Q: How can a small helical binder grip a surface that mixes greasy patches with charged arginines? It has to cover the nonpolar parts without stranding polar groups away from water. Here the target is ribonuclease P protein component 2 from Candidatus Bathyarchaeota.

Target: MPVREARRRYLMFQIVSEVGPGEKTLEEAIIRGILTLYGLKVLSQANPQLIEYDVKEKMGILRCSHTQLRQVRASLAYITSLEGLPASIQVKGVSGTLRALRRRSQSFTRPTPSSTSISVP

Starting binder: QSLLEELLIALYQAIQYSKKRIKEYKKNGGGNKEELEDLTIAYYAAVRQYRRIERLQRKEERKKKKKKKQQ

Backbone model:
């Protein structure tokens, strides 16, 4: 059998805050949270990557190694502010594939690609 | 302030926040079960890291004393 690559997990998340942080700010906050709670070794093993982020909806998808999923989830729960304003990051779903996760997001948070529920210019 | 002191302050705040959130979820009779689990893991991670950083701080202070004696 070939050597398996490290398996990935995808976390769909919702930011609950008045602020919609920029992608870079969010990435830095996630990295800092993991570093603070667990240190550099865990951060390196987790290899967190922001795959999708919708600033308007304050939703996105974070990828990480499956072996560090619990540490990543805890680090997200640790975040209490973004850009100096109160914030929390709620995990709405976890999957081993993007396809399964996107099916769940369509049923909970995002309408079909053909339209948005709000269309104000 | 030293970097270790800043980490201890951040970790202390994380511990207090997690305790408060856990208490609130238990009082409310079962909000999001997965969030409660995540907060619990974060709490213990923060406590463990706090104690580790404290030990490192003591080590650094002992090293300073030894270097002063050798001068």

A: All structures and binding outcomes here are computed, not measured. Each design makes replacements in the binder and is compared with the parent sequence, the best so far.

Q: Take E37D with Q49L, in the second helix. Glu37 has no steady contact, while Gln49 hydrogen-bonds to the target's Thr36 backbone and rests on its Leu37. What happens to binding?

A: It likely falls sharply, so the parent stays. No reliable bound arrangement emerges. Branched leucine may fit poorly beside that backbone, or aspartate may weaken the helix.

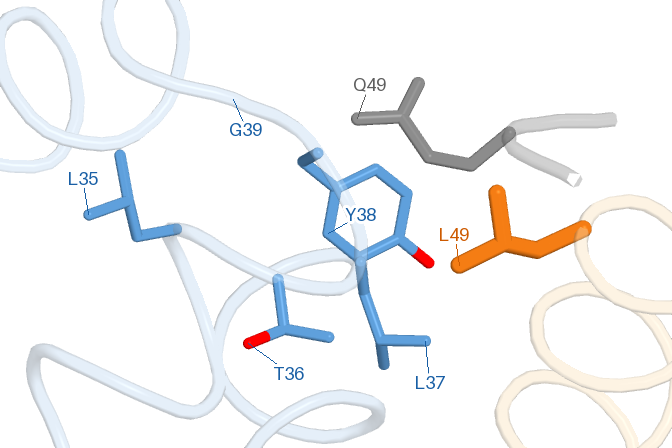
Q49L near target Thr36 and Leu37, with the old side chain gray, the new one orange and the target blue. The close-ups each come from a single predicted structure, whose polar contacts are dashed; some don't hold up in repeat predictions, and the text doesn't count them.

Q: In the first helix, Ala14 lies against target Tyr78, and Tyr17 against target Thr80. Do A14D and Y17E improve binding?

A: No, predicted binding declines steeply, with no dependable placement. Burying carboxylates at these contacts probably costs too much lost hydration.

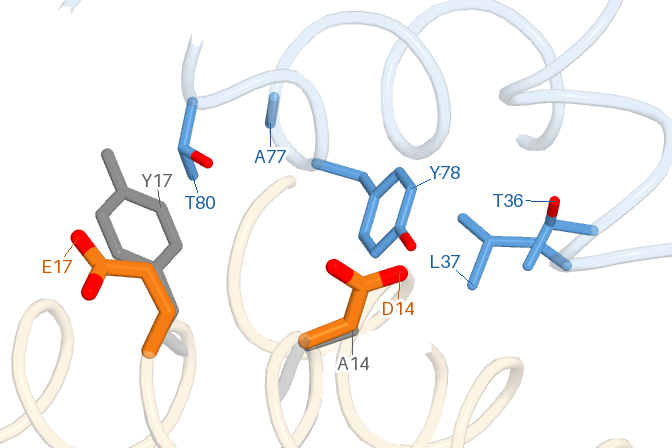
A14D and Y17E overlaid on the parent's pose, near target Tyr78 and Thr80.

Q: Neither Glu6 nor Glu35 steadily touches the target. Is E6R with E35L an upgrade or a downgrade?

A: A predicted upgrade, and the new parent sequence. Binder Leu35 meets target Ala77, while Arg6 makes no lasting contact. Added nonpolar packing may help, as may the shift in charge.

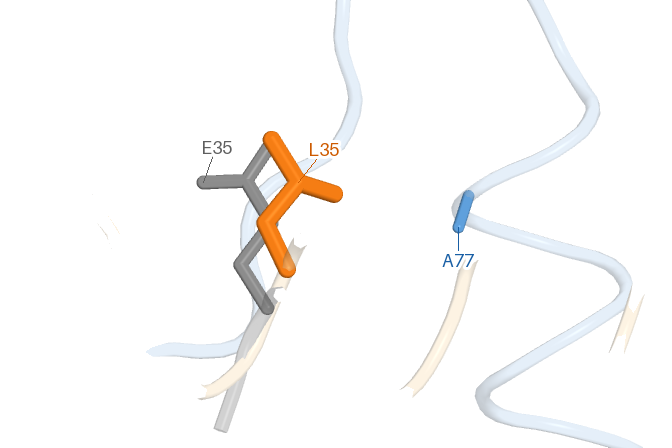
E35L beside target Ala77.

Q: Asp38 packs and forms a salt bridge with target Arg73, and Leu39 touches target Ala77. What follows from D38E and L39V?

A: Binding likely drops a long way, and the pose becomes uncertain. Glutamate's extra length may misplace the charge, or valine may suit the helix poorly.

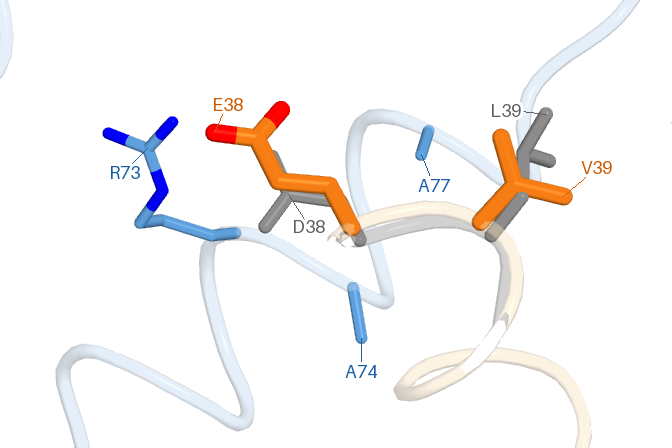
D38E and L39V overlaid on the parent's pose, near target Arg73 and Ala77.

Q: Loop residue Asn32 grazes target Gln90, and Ile41 sits on target Arg70 and Ala74. Do N32D and I41V improve things?

A: No, predicted binding is on a par, and the parent stands. Valine keeps both contacts, suggesting the extra carbon matters little. Asp32 has no steady partner, and binder Leu35 leaves target Ala77.

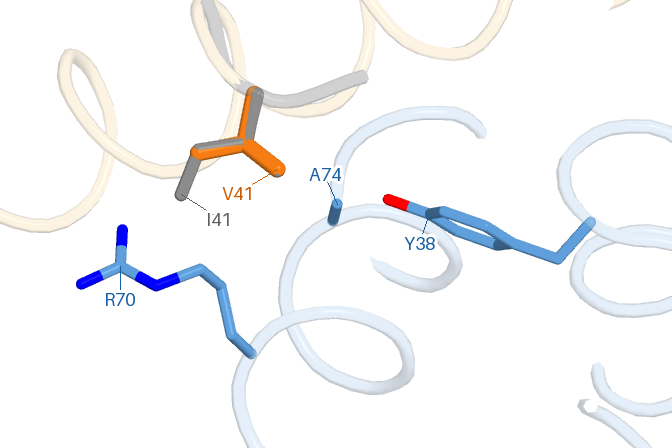
I41V beside target Arg70 and Ala74.

Q: Ala10 brushes target Thr36 and Tyr78, and binder Leu35 rests on target Ala77. Upgrade or downgrade for A10E with L35Y?

A: An upgrade in the predictions, and both carry forward. Glu10 pairs with target Arg32, while Tyr35 spans target Ala77, Ser88 and Gln90. Either the charge pairing or the ring's broader coverage could be responsible.

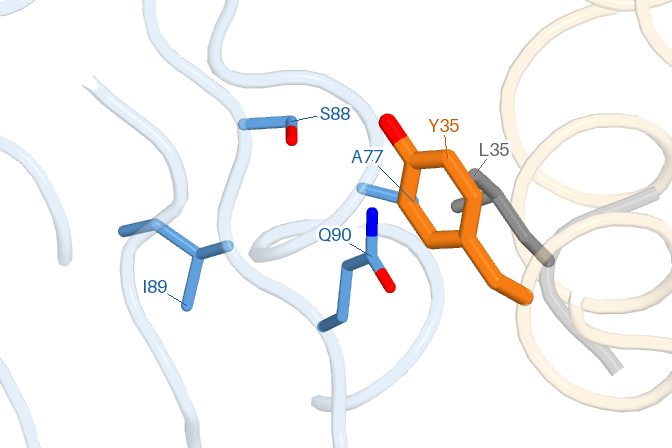
L35Y beside target Ala77, Ser88 and Gln90.

Q: Leu39 contacts target Ala77, and Ala45 contacts target Leu37 and Tyr38. What do L39W and A45W do?

A: Binding likely goes far down, with no convincing complex. The bulky indole rings probably hold the helix off the target.

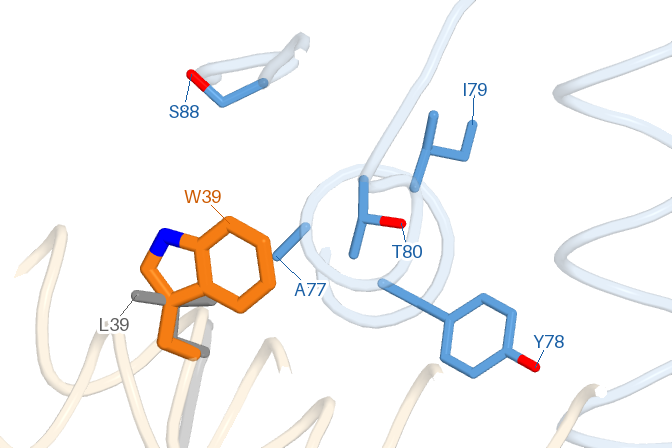
L39W overlaid on the parent's pose, near target Ala77 and Tyr78.

Q: Ala14 touches target Tyr78, while Ser18 and Lys67 have no regular partners. Is binding better with A14V, S18L and K67S?

A: Yes, it is predicted to improve, making this the parent sequence. Val14 stays on Tyr78, Leu18 skims the same patch, and Ser67 remains free. Binder Ala42 gains target Ala77 and Ala46 gains Tyr78, although Leu39 loses its Ala77 contact. Fuller nonpolar cover around Tyr78 plausibly helps, but no replacement is isolated.

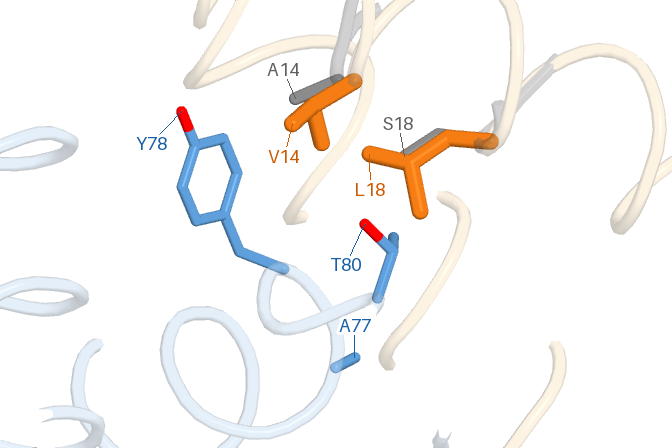
A14V and S18L near target Ala77, Tyr78 and Thr80.

Q: Leu11 lies on target Thr36 and Tyr78, and Val14 on that same ring. Is L11A with V14T an upgrade or a downgrade?

A: A large predicted downgrade. Ala11 loses both contacts, Thr14 still meets Tyr78, and binder Glu10 loses the hydrogen bond it now makes to that tyrosine. The patch seems to need its greasy covering.

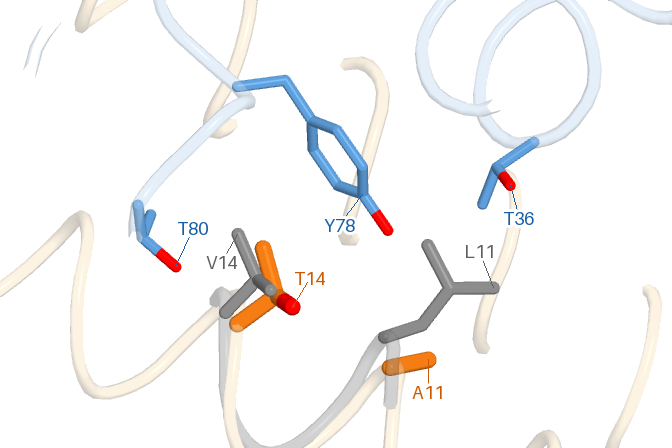
L11A and V14T near target Thr36 and Tyr78.

Q: Leu7 just reaches target Thr36, and Gln49 bonds to that residue's backbone. What happens with L7T and Q49A?

A: Binding likely stays put, as does the parent. Thr7 still grazes Thr36, and Ala49 keeps the packing on target Leu37 without the hydrogen bond, which therefore looks dispensable.

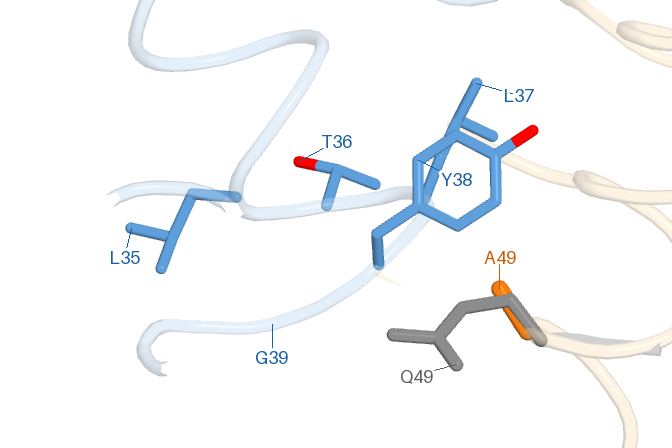
Q49A near target Thr36 and Leu37.

Q: Gln1 and Glu60 make no steady contacts. Do Q1P and E60W improve binding?

A: No, it is predicted to be level. Neither new residue engages the target, which probably explains why.

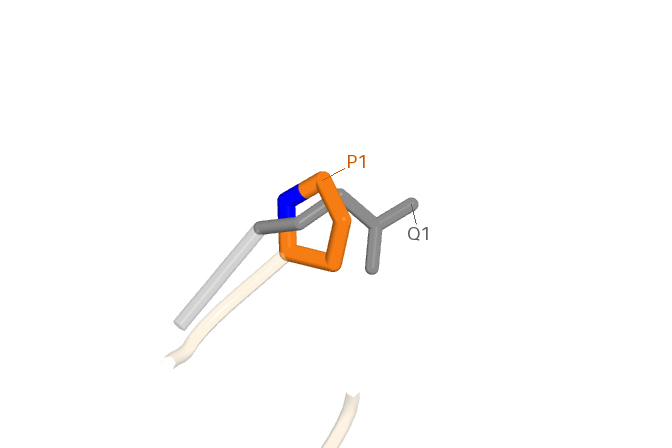
Q1P, with no target residue close enough to draw.

Q: Leu11 covers target Thr36 and Tyr78, and Gln49 meets target Thr36 and Leu37. Upgrade or downgrade for L11W with Q49W?

A: A predicted downgrade. Trp11 trades Tyr78 for Leu37, and Trp49 bonds to the Leu37 backbone. Binder Arg21 gains contacts, but Glu10 and Ala46 lose Tyr78, suggesting that the large rings shift the helices.

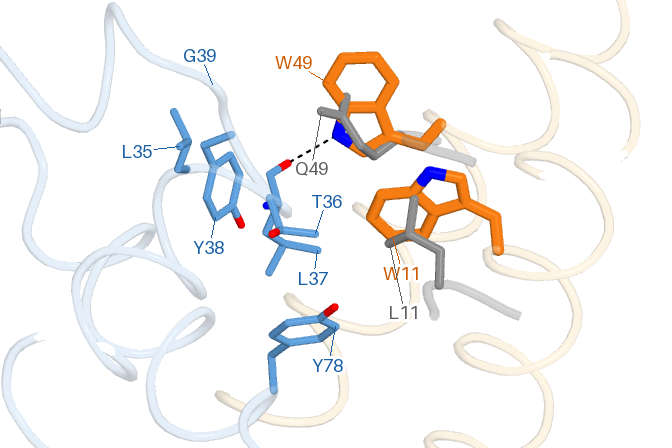
L11W and Q49W near target Thr36, Leu37 and Tyr78.

Q: Arg21 grazes target Ser88, Ile41 sits on target Arg70 and Ala74, and Gln49 meets target Thr36 and Leu37. What do R21T, I41S and Q49R do?

A: Binding likely holds steady, and none is kept. Thr21 loses touch and Ser41 only brushes Ala74. Arg49 reproduces glutamine's contacts, perhaps because it too is slender and flexible.

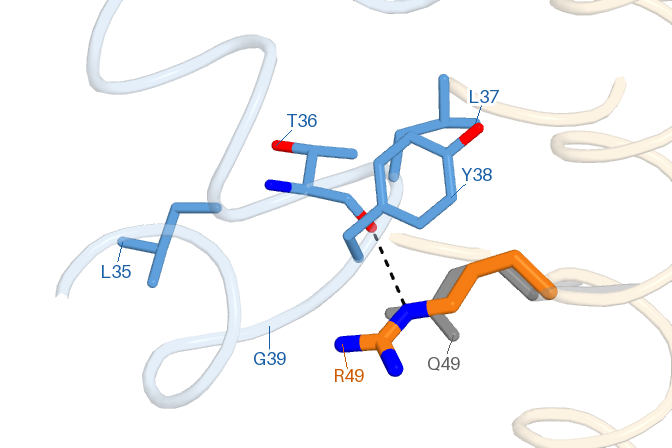
Q49R near target Thr36 and Leu37.

Q: Leu7 skims target Thr36, Asn32 skims target Gln90 through Lys92, and Ala45 touches target Leu37 and Tyr38. Do L7F, N32E and A45D help?

A: No, predicted binding is comparable. Phe7 settles on Thr36, Glu32 pairs with Lys92, and Asp45 hydrogen-bonds to Tyr38. Binder Glu10 loses its bond to target Tyr78, so gains and losses may cancel.

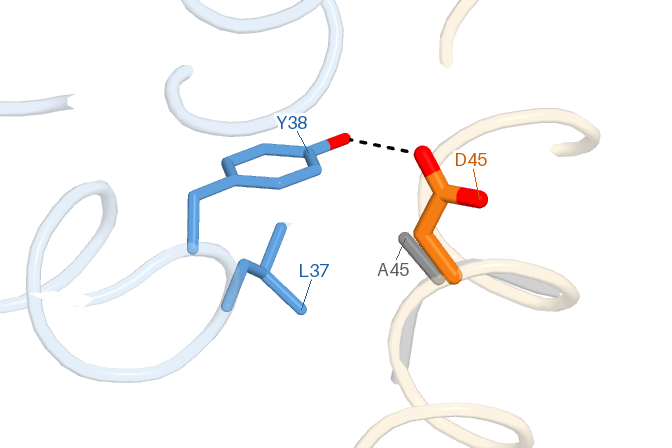
A45D beside target Leu37 and Tyr38.

Q: Ile41 rests on target Arg70 and Ala74, and Gln49 on target Leu37 while bonding to Thr36. Is I41F with Q49Y an upgrade or a downgrade?

A: A downgrade, by prediction. Phe41 keeps only Arg70, and Tyr49 merely packs on Thr36. Binder Asp38 gains a salt bridge to Arg70, but Glu10 loses target Tyr78. Rigid rings may fit these spots poorly.

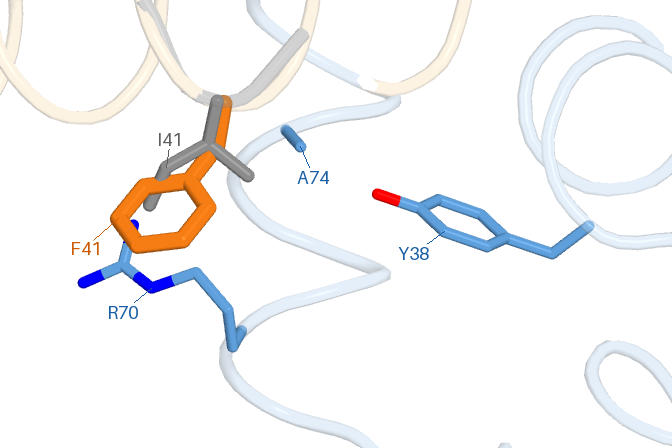
I41F near target Arg70 and Ala74.

Q: Leu7 is in faint contact with target Thr36, and Glu34 forms a salt bridge with target Arg73. What happens with L7I and E34R?

A: Binding likely changes little. Ile7 still grazes Thr36, and Arg34 puts a positive charge near Arg73. The contacts don't explain why that is tolerated.

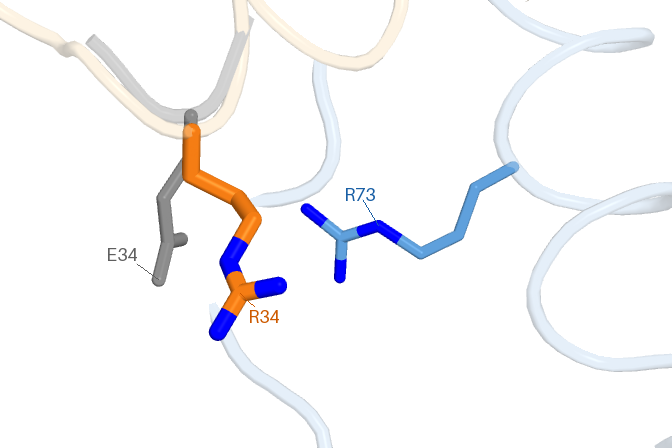
E34R beside target Arg73.

Q: Ala42 nestles against target Ala74, Ala77 and Tyr78, and Ala46 against Tyr78. Do A42V and A46N improve binding?

A: No, predicted binding declines drastically, and no trustworthy pose remains. There may be room for little beyond a methyl group at one or both positions.

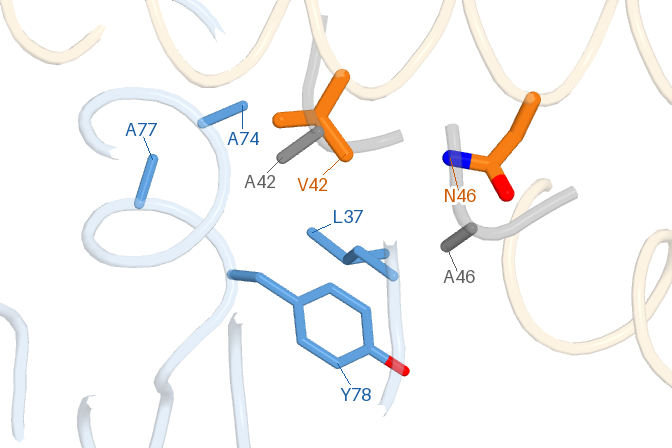
A42V and A46N overlaid on the parent's pose, near target Ala74, Ala77 and Tyr78.

Q: Glu10 hydrogen-bonds to target Tyr78, and Ile41 lies on target Arg70 and Ala74. Upgrade or downgrade for E10Y with I41V?

A: A predicted downgrade. Both new residues keep those contacts, but binder Leu11 and Ala46 lose Tyr78. Since I41V appeared earlier in a neutral design, Tyr10 is the likelier cause, perhaps through crowding.

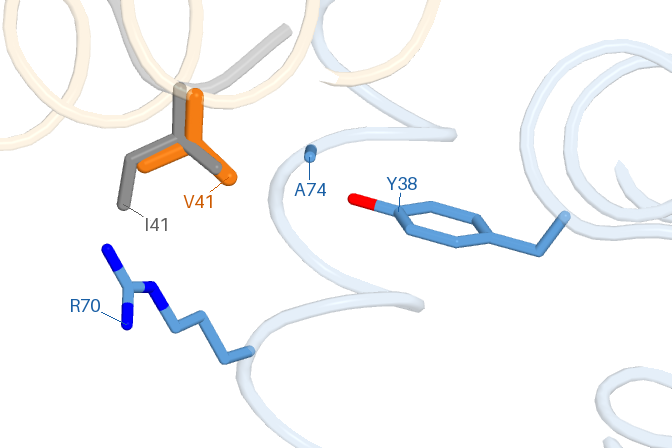
I41V near target Tyr38, Arg70 and Ala74.

Q: Which design comes out best overall?

A: The one carrying E6R, A10E, A14V, S18L, E35Y and K67S. It is predicted to bind far better than the start, with a confidently modelled interface.

Final binder: QSLLERLLIELYQVIQYLKKRIKEYKKNGGGNKEYLEDLTIAYYAAVRQYRRIERLQRKEERKKKKSKKQQ

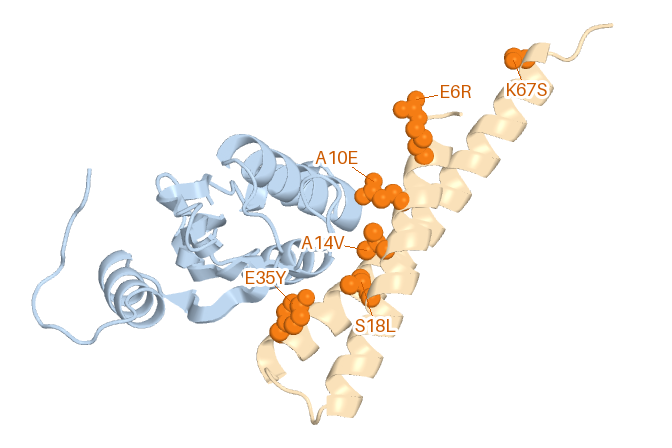
The final complex, with the target pale blue, the binder pale orange and side chains that differ from the start as orange spheres.

Q: What does this target want from a binder?

A: The predictions favor close nonpolar packing around target Ala74, Ala77 and Tyr78, supplied by binder Leu11 and Val14 and by small alanines at 42 and 46. Around that core, binder Tyr17 covers target Thr80, Tyr35 reaches Ala77 and Gln90, Glu10 bonds to Tyr78, and Asp38 pairs with Arg73. Binder positions 7, 32 and 34 appear forgiving, while 41 accepts smaller residues and 49 accepts alanine or a slender polar chain.

Because the replacements come in groups, individual roles are inferred. Still, the predictions disfavor acids at binder positions 14 and 17, shrinking Leu11, enlarging Ala42 and Ala46, and crowding positions 10, 11, 39, 41, 45 or 49 with aromatic rings.